# Varying a nanobody against the Htaa protein of Jiangella

The surface this nanobody covers on Htaa, a protein from Jiangella, is made mostly of strands and loops. Aromatic, aliphatic and proline side chains offer places to pack, while acidic residues, arginine and exposed backbone offer polar partners.

The target sequence, which may be one domain of the protein: MHTFPVIVEEWQFACCGEPFAVGDLVHWRLSLTEDDFSLPEAQVTVDVVSGEPIASEHHGDGALLTVQGGPAAGVTAFGPPRPAGVVVSLTGRFAEDHHELVPESVPLTAGRITRVREALVEYVRRDDALVPDPSTWQLRDVRGFTDRTDGPDEPPLFLVDLQRAEV

The starting nanobody: EVQLVESGGGLVQPGGSLRLSCAASGRISSLDFMSWVRQAPGKGLEWVATIVWSRPLMEYVDSVKGRFTISRDNAKKSLYLQMNSLRAEDTAVYYCAKTDYKKPGEFSRGQGTLVTVSS

In silico complex, binder last:
Amino acid sequence: MHTFPVIVEEWQFACCGEPFAVGDLVHWRLSLTEDDFSLPEAQVTVDVVSGEPIASEHHGDGALLTVQGGPAAGVTAFGPPRPAGVVVSLTGRFAEDHHELVPESVPLTAGRITRVREALVEYVRRDDALVPDPSTWQLRDVRGFTDRTDGPDEPPLFLVDLQRAEV
Amino acid sequence: EVQLVESGGGLVQPGGSLRLSCAASGRISSLDFMSWVRQAPGKGLEWVATIVWSRPLMEYVDSVKGRFTISRDNAKKSLYLQMNSLRAEDTAVYYCAKTDYKKPGEFSRGQGTLVTVSS
């Protein structure tokens, strides 16, 4: 079974997302960025082809990237522009968006959830700032997103493994 | 990189309230944090409040606890400071700041918005 990881940020679902669980078929709009959170389990290395640049008010300029092989073949995501029509390698992470931060012109990705992990990192105070300590990442397998209200113990991220499905 | 624009400052009487806003453009990572800092006339920068961008983890300087509330709207890339029970010593230029979680000693800030608390 070939899967790829997607970061789901809790704030995306805390207000207005549908719960999700292992086994569900989802249709998600994705970004692909080079910020790996110092969390290797979220990192992917993929070959992509870039379309023309697209402006995004919230993420700055980017482009439609189409993955060219591996478990995520055919996945589309909004990410850093590359020379159009050229296959290039990109290391980064996928993330879900349903608040129009990724342009609506980016096609949805259909996938079946095969695994959900909560990803929690501790924050420490340094010089009047709260900073994450990457040595404290904890991953815990769960069945899915719970319908929880905001609270001090809410996890910051979910790491969701998708198996690509036809749209 | 990120651009930050503060608004909502003005003249208010002691005991009054004011709500500051900050609009961000550009990229903010889920693990970054946003802060309000202020500079009173003739003083250095003072940290006021911080919130982690992706979680409701907040901290405040002691002098504003119970009076100020930091909040954010991730979808709108906006940061807020609700200031209640204002005092003359809260008079300052208030700056919105974004800190990359990998470089916590460095921050980006806007041009600020002036809050004057005076009779």
């Amino acid at each position: 079974m070939h899967t790829f990881p997607v970061i789901v940020e809790e704030w995306q679902f805390a207000c207005c997302g549908e719960p999700f669980a292992v086994g569900d078929l989802v249709h998600w709009r994705l970004s692909l960025t080079e910020d790996d959170f110092s969390l290797p389990e979220a990192q992917v290395t993929v070959d992509v082809v870039s379309g023309e640049p697209i402006a995004s008010e919230h993420h700055g300029d980017g482009a439609l990237l189409t993955v060219q092989g591996g478990p995520a073949a055919g996945v589309t995501a909004f990410g850093p522009p590359r020379p159009a029509g050229v296959v290039v390698s990109l290391t980064g992470r996928f993330a879900e968006d349903h608040h129009e931060l990724v342009p609506e012109s980016v096609p949805l990705t259909a996938g079946r959830i095969t695994r959900v992990r909560e990803a929690l990192v501790e924050y420490v105070r340094r010089d009047d700032a709260l900073v994450p300590d990457p040595s404290t990442w904890q991953l815990r397998d769960v069945r899915g997103f719970t319908d929880r209200t905001d609270g001090p113990d809410e996890p910051p991220l979910f790491l969701v493994d998708l198996q690509r499905a036809e749209v | 990189e990120v651009q930050l624009v503060e608004s909502g400052g003005g003249l208010v009487q002691p005991g009054g309230s004011l709500r500051l806003s900050c609009a961000a453009s550009g990229r903010i990572s889920s693990l970054d944090f946003m802060s309000w800092v202020r500079q009173a006339p003739g003083k250095g920068l003072e940290w006021v409040a911080t919130i982690v961008w992706s979680r409701p983890l907040m901290e405040y300087v002691d002098s504003v606890k119970g009076r100020f509330t930091i909040s954010r709207d991730n979808a709108k890339k906006s940061l807020y400071l609700q200031m209640n029970s204002l005092r003359a010593e809260d008079t300052a230029v208030y700056y919105c700041a974004k800190t990359d979680y990998k470089k916590p000693g460095e921050f980006s800030r806007g041009q600020g918005t002036l809050v004057t608390v005076s009779s």

All structures and outcomes here are computed, and none has been checked by experiment. Residues are numbered sequentially along each chain, without an antibody numbering scheme. Each step mutates the baseline, meaning the best nanobody so far, and is compared with it.

## Step 1: Y101→N

It would seem that Y101→N leaves predicted affinity for the target lower. In CDR3, the tyrosine packs against target D35, F37 and P132, and hydrogen-bonds to D35 and the F37 backbone. The asparagine variant cannot be placed reliably, so its contacts are unknown, but a small amide probably cannot cover the surface that a ring does. The baseline keeps Y101.

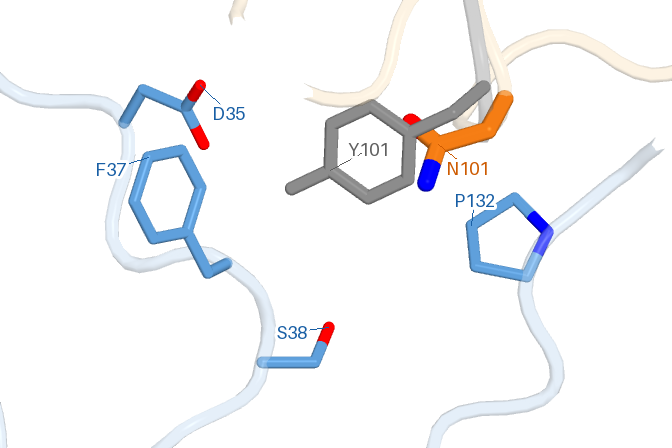
Y101→N laid onto the baseline pose, with the old side chain gray, the new one orange, and target D35, F37, S38 and P132 blue. The close-ups each come from a single predicted structure, whose polar contacts are dashed; a bond that most other predictions lack is treated as absent in the text.

## Step 2: R55→K and E59→D

Note on R55→K with E59→D, both in CDR2: predicted binding goes up. The arginine hydrogen-bonds to the backbone of target P152 and rests on P156, whereas the lysine lies against target Y123. At position 59, the shorter acid keeps the salt bridge to target R125 and packs against that residue instead of L130.

Binder T50 also gains a hydrogen bond to the target's D128 backbone and contact with L130. The smaller side chains may let CDR2 settle more closely, though neither mutation can be credited alone. Both enter the baseline.

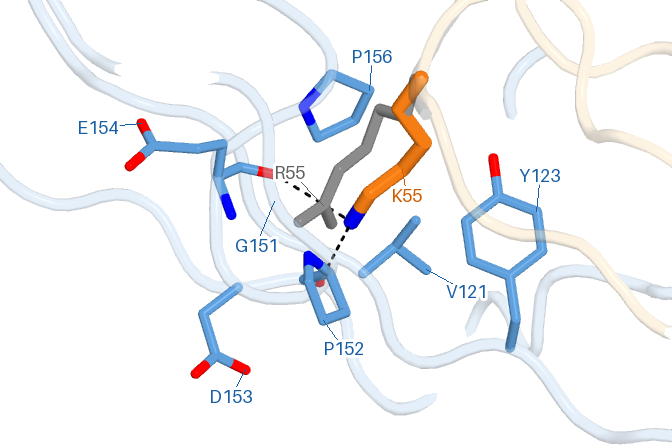
R55→K beside target Y123, P152, E154 and P156.

## Step 3: L31→Y

The expected effect of L31→Y on affinity is strongly detrimental. This CDR1 leucine sits against target F37 and P132, a nonpolar patch well suited to it. The variant yields no dependable pose, perhaps because tyrosine is too large and rigid for the space. L31 stays.

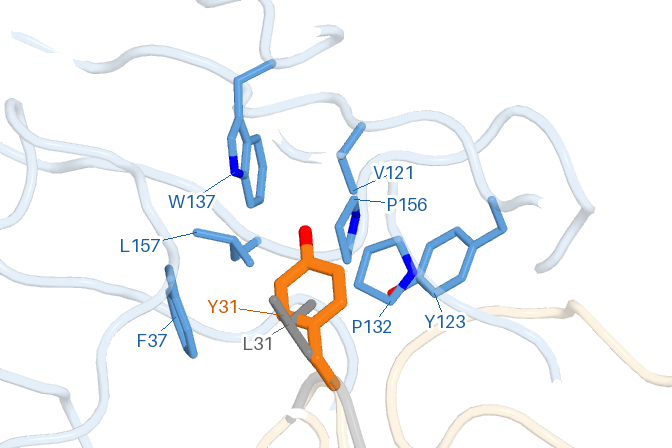
L31→Y overlaid on the baseline pose, among target F37, Y123, P132 and W137.

## Step 4: F33→A

F33→A appears to leave modelled affinity higher. The CDR1 phenylalanine touches target A129 and L130, while alanine reaches only A129. Elsewhere, binder L31 picks up target W137, binder W47 meets target R125, and binder T50 meets target A129. The binder gives up the T50 hydrogen bond and the packing of D59 against target R125.

Removing the ring plausibly lets neighboring residues fit better. A33 joins the baseline.

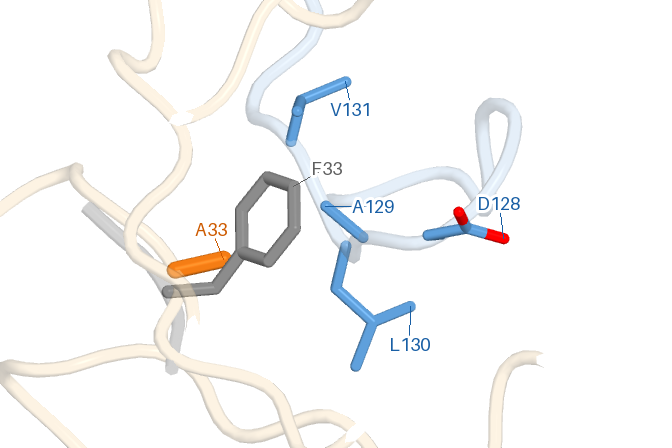
F33→A next to target D128, A129, L130 and V131.

## Step 5: V52→D and S54→K

Note on V52→D with S54→K: predicted binding goes down sharply. In CDR2, the valine packs against target Y123 and L130, while the serine only grazes target E9, W11, Y123 and P156. No trustworthy pose emerges for the variant. Pressing a charge against a nonpolar patch is a likely cost, but the lysine may contribute too. Neither mutation is kept.

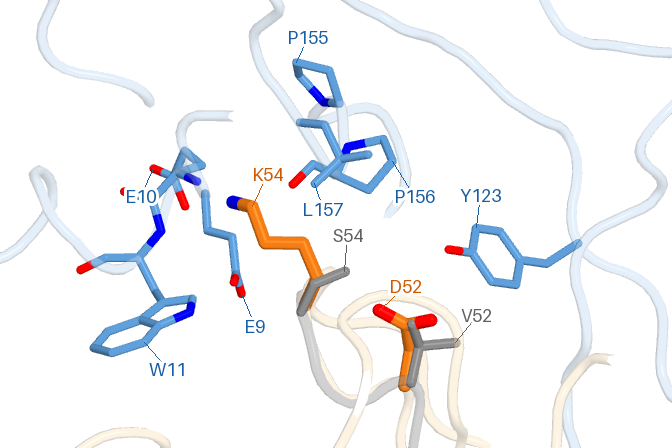
V52→D and S54→K laid onto the baseline pose, near target E9, W11, Y123 and P156.

## Step 6: K55→Y

Predicted effect on affinity, K55→Y: detrimental. In the current baseline, this CDR2 lysine hydrogen-bonds to the backbone of target P152 and E154 and leans on P156. Tyrosine bonds instead to the backbone of target A119 and packs against P155 and P156.

Binder L31 and P56 gain contacts, while binder T50 loses target A129. A flexible, positive side chain may suit this loop's backbone carbonyls better than a ring does. K55 stays.

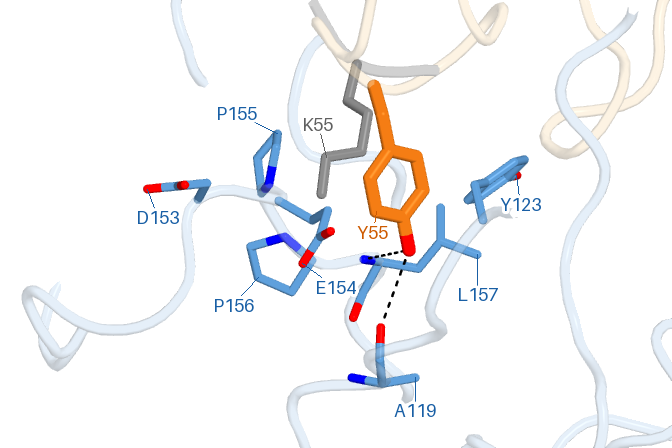
K55→Y with target A119, E154, P155 and P156.

## Step 7: Y101→F

It would seem that Y101→F leaves computed affinity about where it was. The tyrosine now packs against target D36, F37 and P132 and hydrogen-bonds to the D36 backbone. Phenylalanine preserves the packing without that bond, which suggests that the ring matters more than the hydroxyl. With no clear gain, the baseline retains tyrosine.

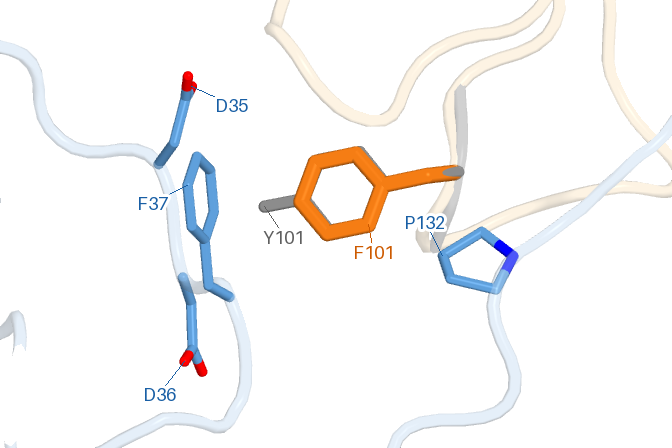
Y101→F beside target D35, D36, F37 and P132.

## Step 8: K102→R

Note on K102→R: predicted binding stays put. The CDR3 lysine forms a salt bridge with target D36, whereas arginine finds no lasting partner. Binder Y101 also trades its packing on target D36 for a hydrogen bond to the F37 backbone. The salt bridge may be worth little, or the new bond may compensate. K102 remains.

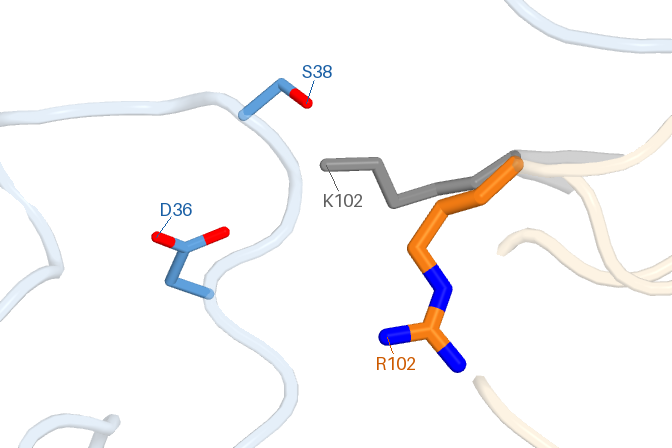
K102→R near target D36 and S38.

## Step 9: L31→D

The modelled effect of L31→D on affinity is detrimental. Leucine contacts target F37, P132 and W137. Aspartate keeps the first two and hydrogen-bonds to the side chain and backbone of target S38, but loses W137.

Other packing shifts as well, with binder S30 losing its packing on target E9 and binder L57 leaving target L130. The new bonds probably fail to repay the cost of putting a charge among nonpolar rings. Leucine is retained.

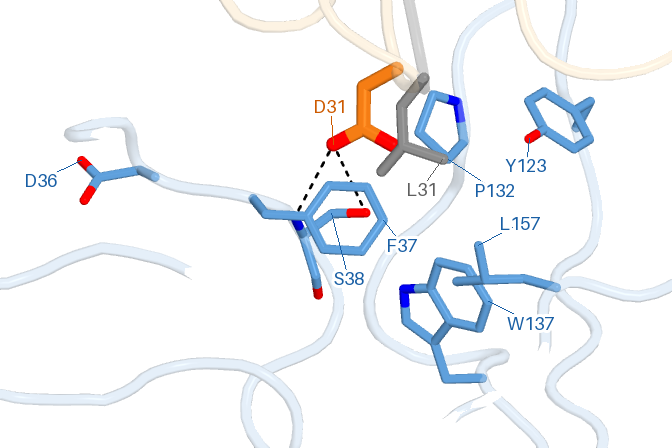
L31→D among target F37, S38, P132 and W137.

## Step 10: T99→R

T99→R seems to leave expected affinity roughly unchanged. Both side chains at this CDR3 position touch target A129, and arginine adds hydrogen bonds to the backbone of target D127 and D128. Binder T50 also regains its bond to the D128 backbone. The cost of ordering and desolvating a long, charged side chain may cancel these gains. The baseline keeps T99.

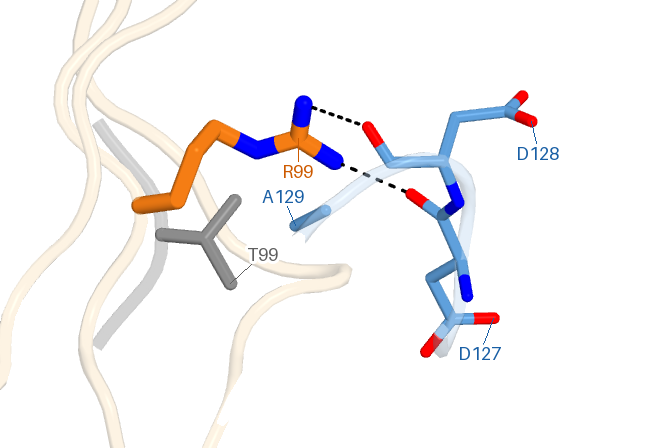
T99→R beside target D127, D128 and A129.

## Step 11: V52→Y and D59→I

Note on V52→Y with D59→I: computed binding falls steeply. The pair replaces the compact valine against target Y123 and L130 with a bulky ring, and removes the acid that pairs with target R125. The variant has no reliable placement. Crowding, the missing salt bridge or both could be responsible, and neither mutation is carried forward.

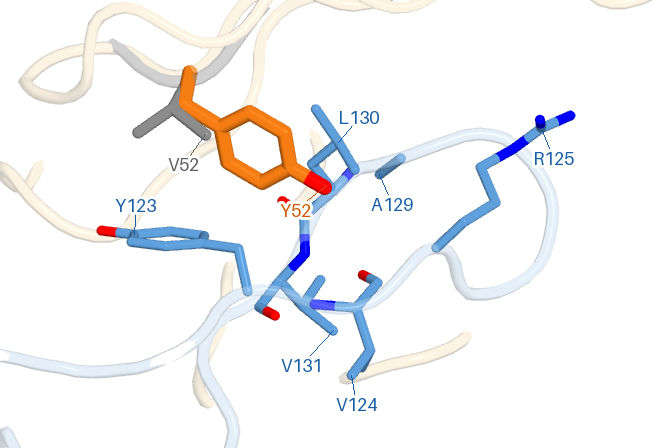
V52→Y overlaid on the baseline pose, near target Y123, R125 and L130.

## Step 12: S30→H

Expected effect on affinity, S30→H: detrimental. The CDR1 serine touches target E9 and hydrogen-bonds to it. Histidine does the same and also reaches target I7, F37 and L157. These contacts do not explain the decline, a reminder that touching more of the target need not improve a design. S30 stays.

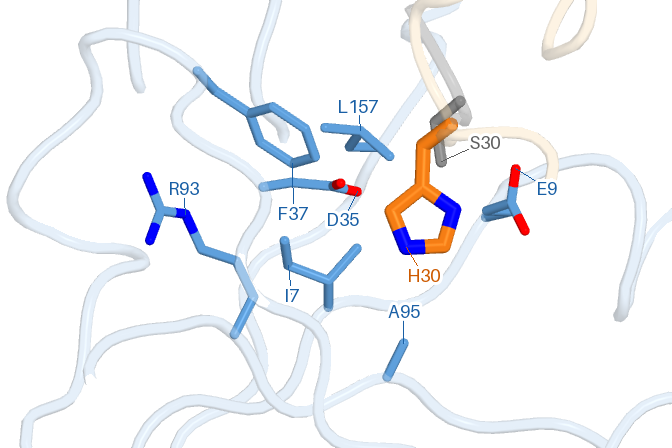
S30→H with target I7, E9, F37 and L157.

## Step 13: V52→M and F107→L

It would seem that V52→M with F107→L leaves predicted affinity far lower. Methionine contacts target Y123 and L130 just as valine does, and CDR3 position 107 has no persistent target contact before or after.

Binder T50, however, loses target A129 and L130. Binder K55 shifts its packing from target P156 to Y123, and binder Y101 gains target D35. The longer methionine may displace its neighbors, although an indirect effect of F107→L cannot be excluded. Both mutations are dropped.

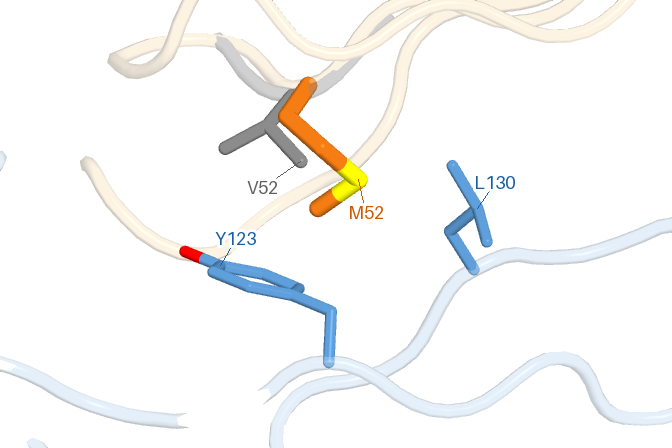
V52→M against target Y123 and L130.

## Step 14: L31→Y and A33→L

Note on L31→Y with A33→L: modelled binding goes far down. Both mutations enlarge CDR1 side chains, where the leucine meets target F37, P132 and W137 and the alanine meets target A129. No convincing pose results. L31→Y alone causes a large predicted loss in step 3, so it may suffice here, and the effect of A33→L remains unknown. The baseline is unchanged.

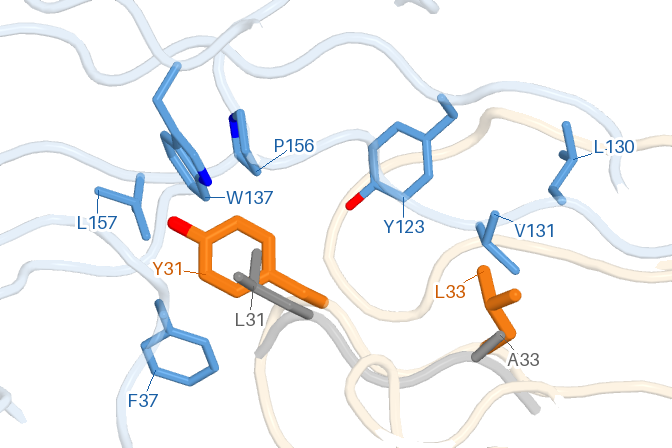
L31→Y and A33→L among target F37, Y123, L130 and W137.

## Step 15: Y101→V

The computed effect of Y101→V on affinity is detrimental. Valine still reaches target P132, but lacks the tyrosine's packing against D36 and F37 and its backbone hydrogen bond. Read alongside the asparagine and phenylalanine variants, this suggests that the site favors a broad aromatic face, which a small nonpolar group cannot supply. Y101 stays.

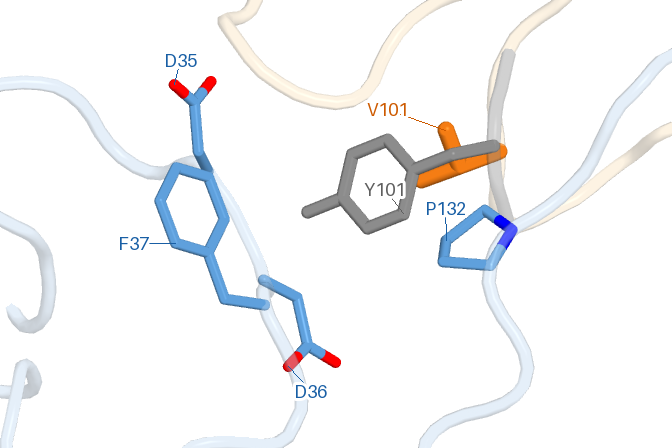
Y101→V beside target D35, D36, F37 and P132.

## Step 16: K102→H

K102→H appears to leave predicted affinity much as it was. Histidine replaces the salt bridge to target D36 with packing against that residue and a hydrogen bond to its backbone. As with arginine, the salt bridge looks dispensable. The baseline keeps lysine.

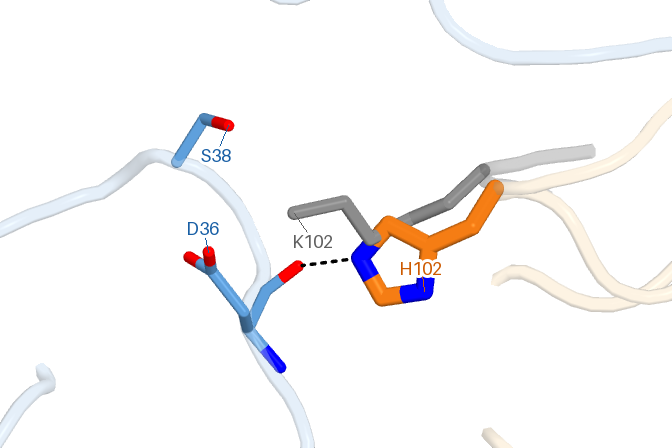
K102→H near target D36 and S38.

## Step 17: V52→L

Note on V52→L: expected binding goes down. Leucine keeps the contacts with target Y123 and L130, and binder S54 gains a hydrogen bond to target E9. Yet binder W47 loses its bond to the target's D128 backbone, and binder T50 and L57 lose target A129 and Y123, respectively. Even one extra carbon seems to disturb the surrounding fit, and V52 is retained.

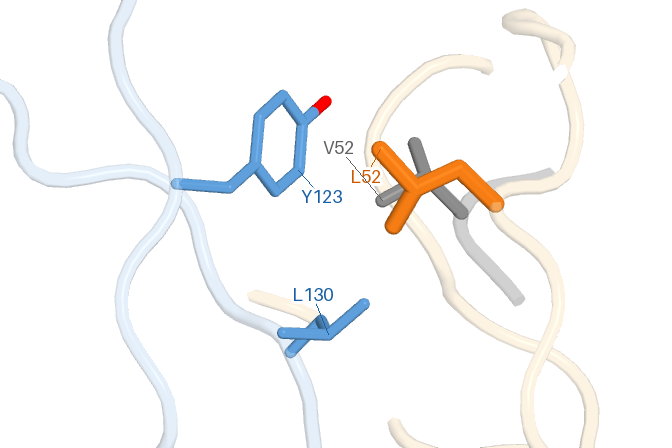
V52→L against target Y123 and L130.

## The resulting design and what Htaa wants

The best design overall is the baseline from step 4, carrying F33→A, R55→K and E59→D. Its predicted binding is far better than the starting nanobody's, and its interface is modelled with moderate confidence.

Final sequence: EVQLVESGGGLVQPGGSLRLSCAASGRISSLDAMSWVRQAPGKGLEWVATIVWSKPLMDYVDSVKGRFTISRDNAKKSLYLQMNSLRAEDTAVYYCAKTDYKKPGEFSRGQGTLVTVSS

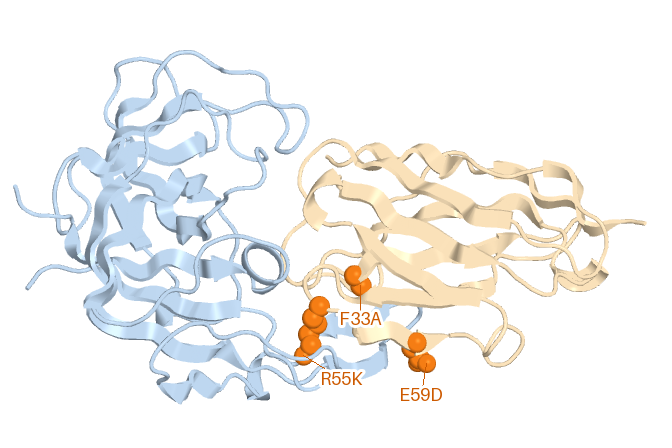
The whole final complex, with the target pale blue, the binder pale orange, and the side chains changed by F33→A, R55→K and E59→D as orange spheres.

The predictions favor a binder with closely sized nonpolar side chains at three positions. They prefer leucine at 31, against target F37, P132 and W137, and valine at 52, against target Y123 and L130. At 101 they prefer an aromatic ring, either tyrosine or phenylalanine, over target F37 and P132.

Around these, they favor small residues, with alanine at 33 and serine at 30. They also favor lysine at 55, by the backbone of target P152 and E154, together with aspartate at 59, opposite target R125. Binder positions 99 and 102 tolerate the substitutions tried without clear benefit.

The predictions argue against extra bulk at 30, 31 or 52, an acid at 31 and probably at 52, tyrosine at 55, and loss of the ring at 101. On this surface, they reward side chains that let their neighbors fit more consistently than those that simply add contacts.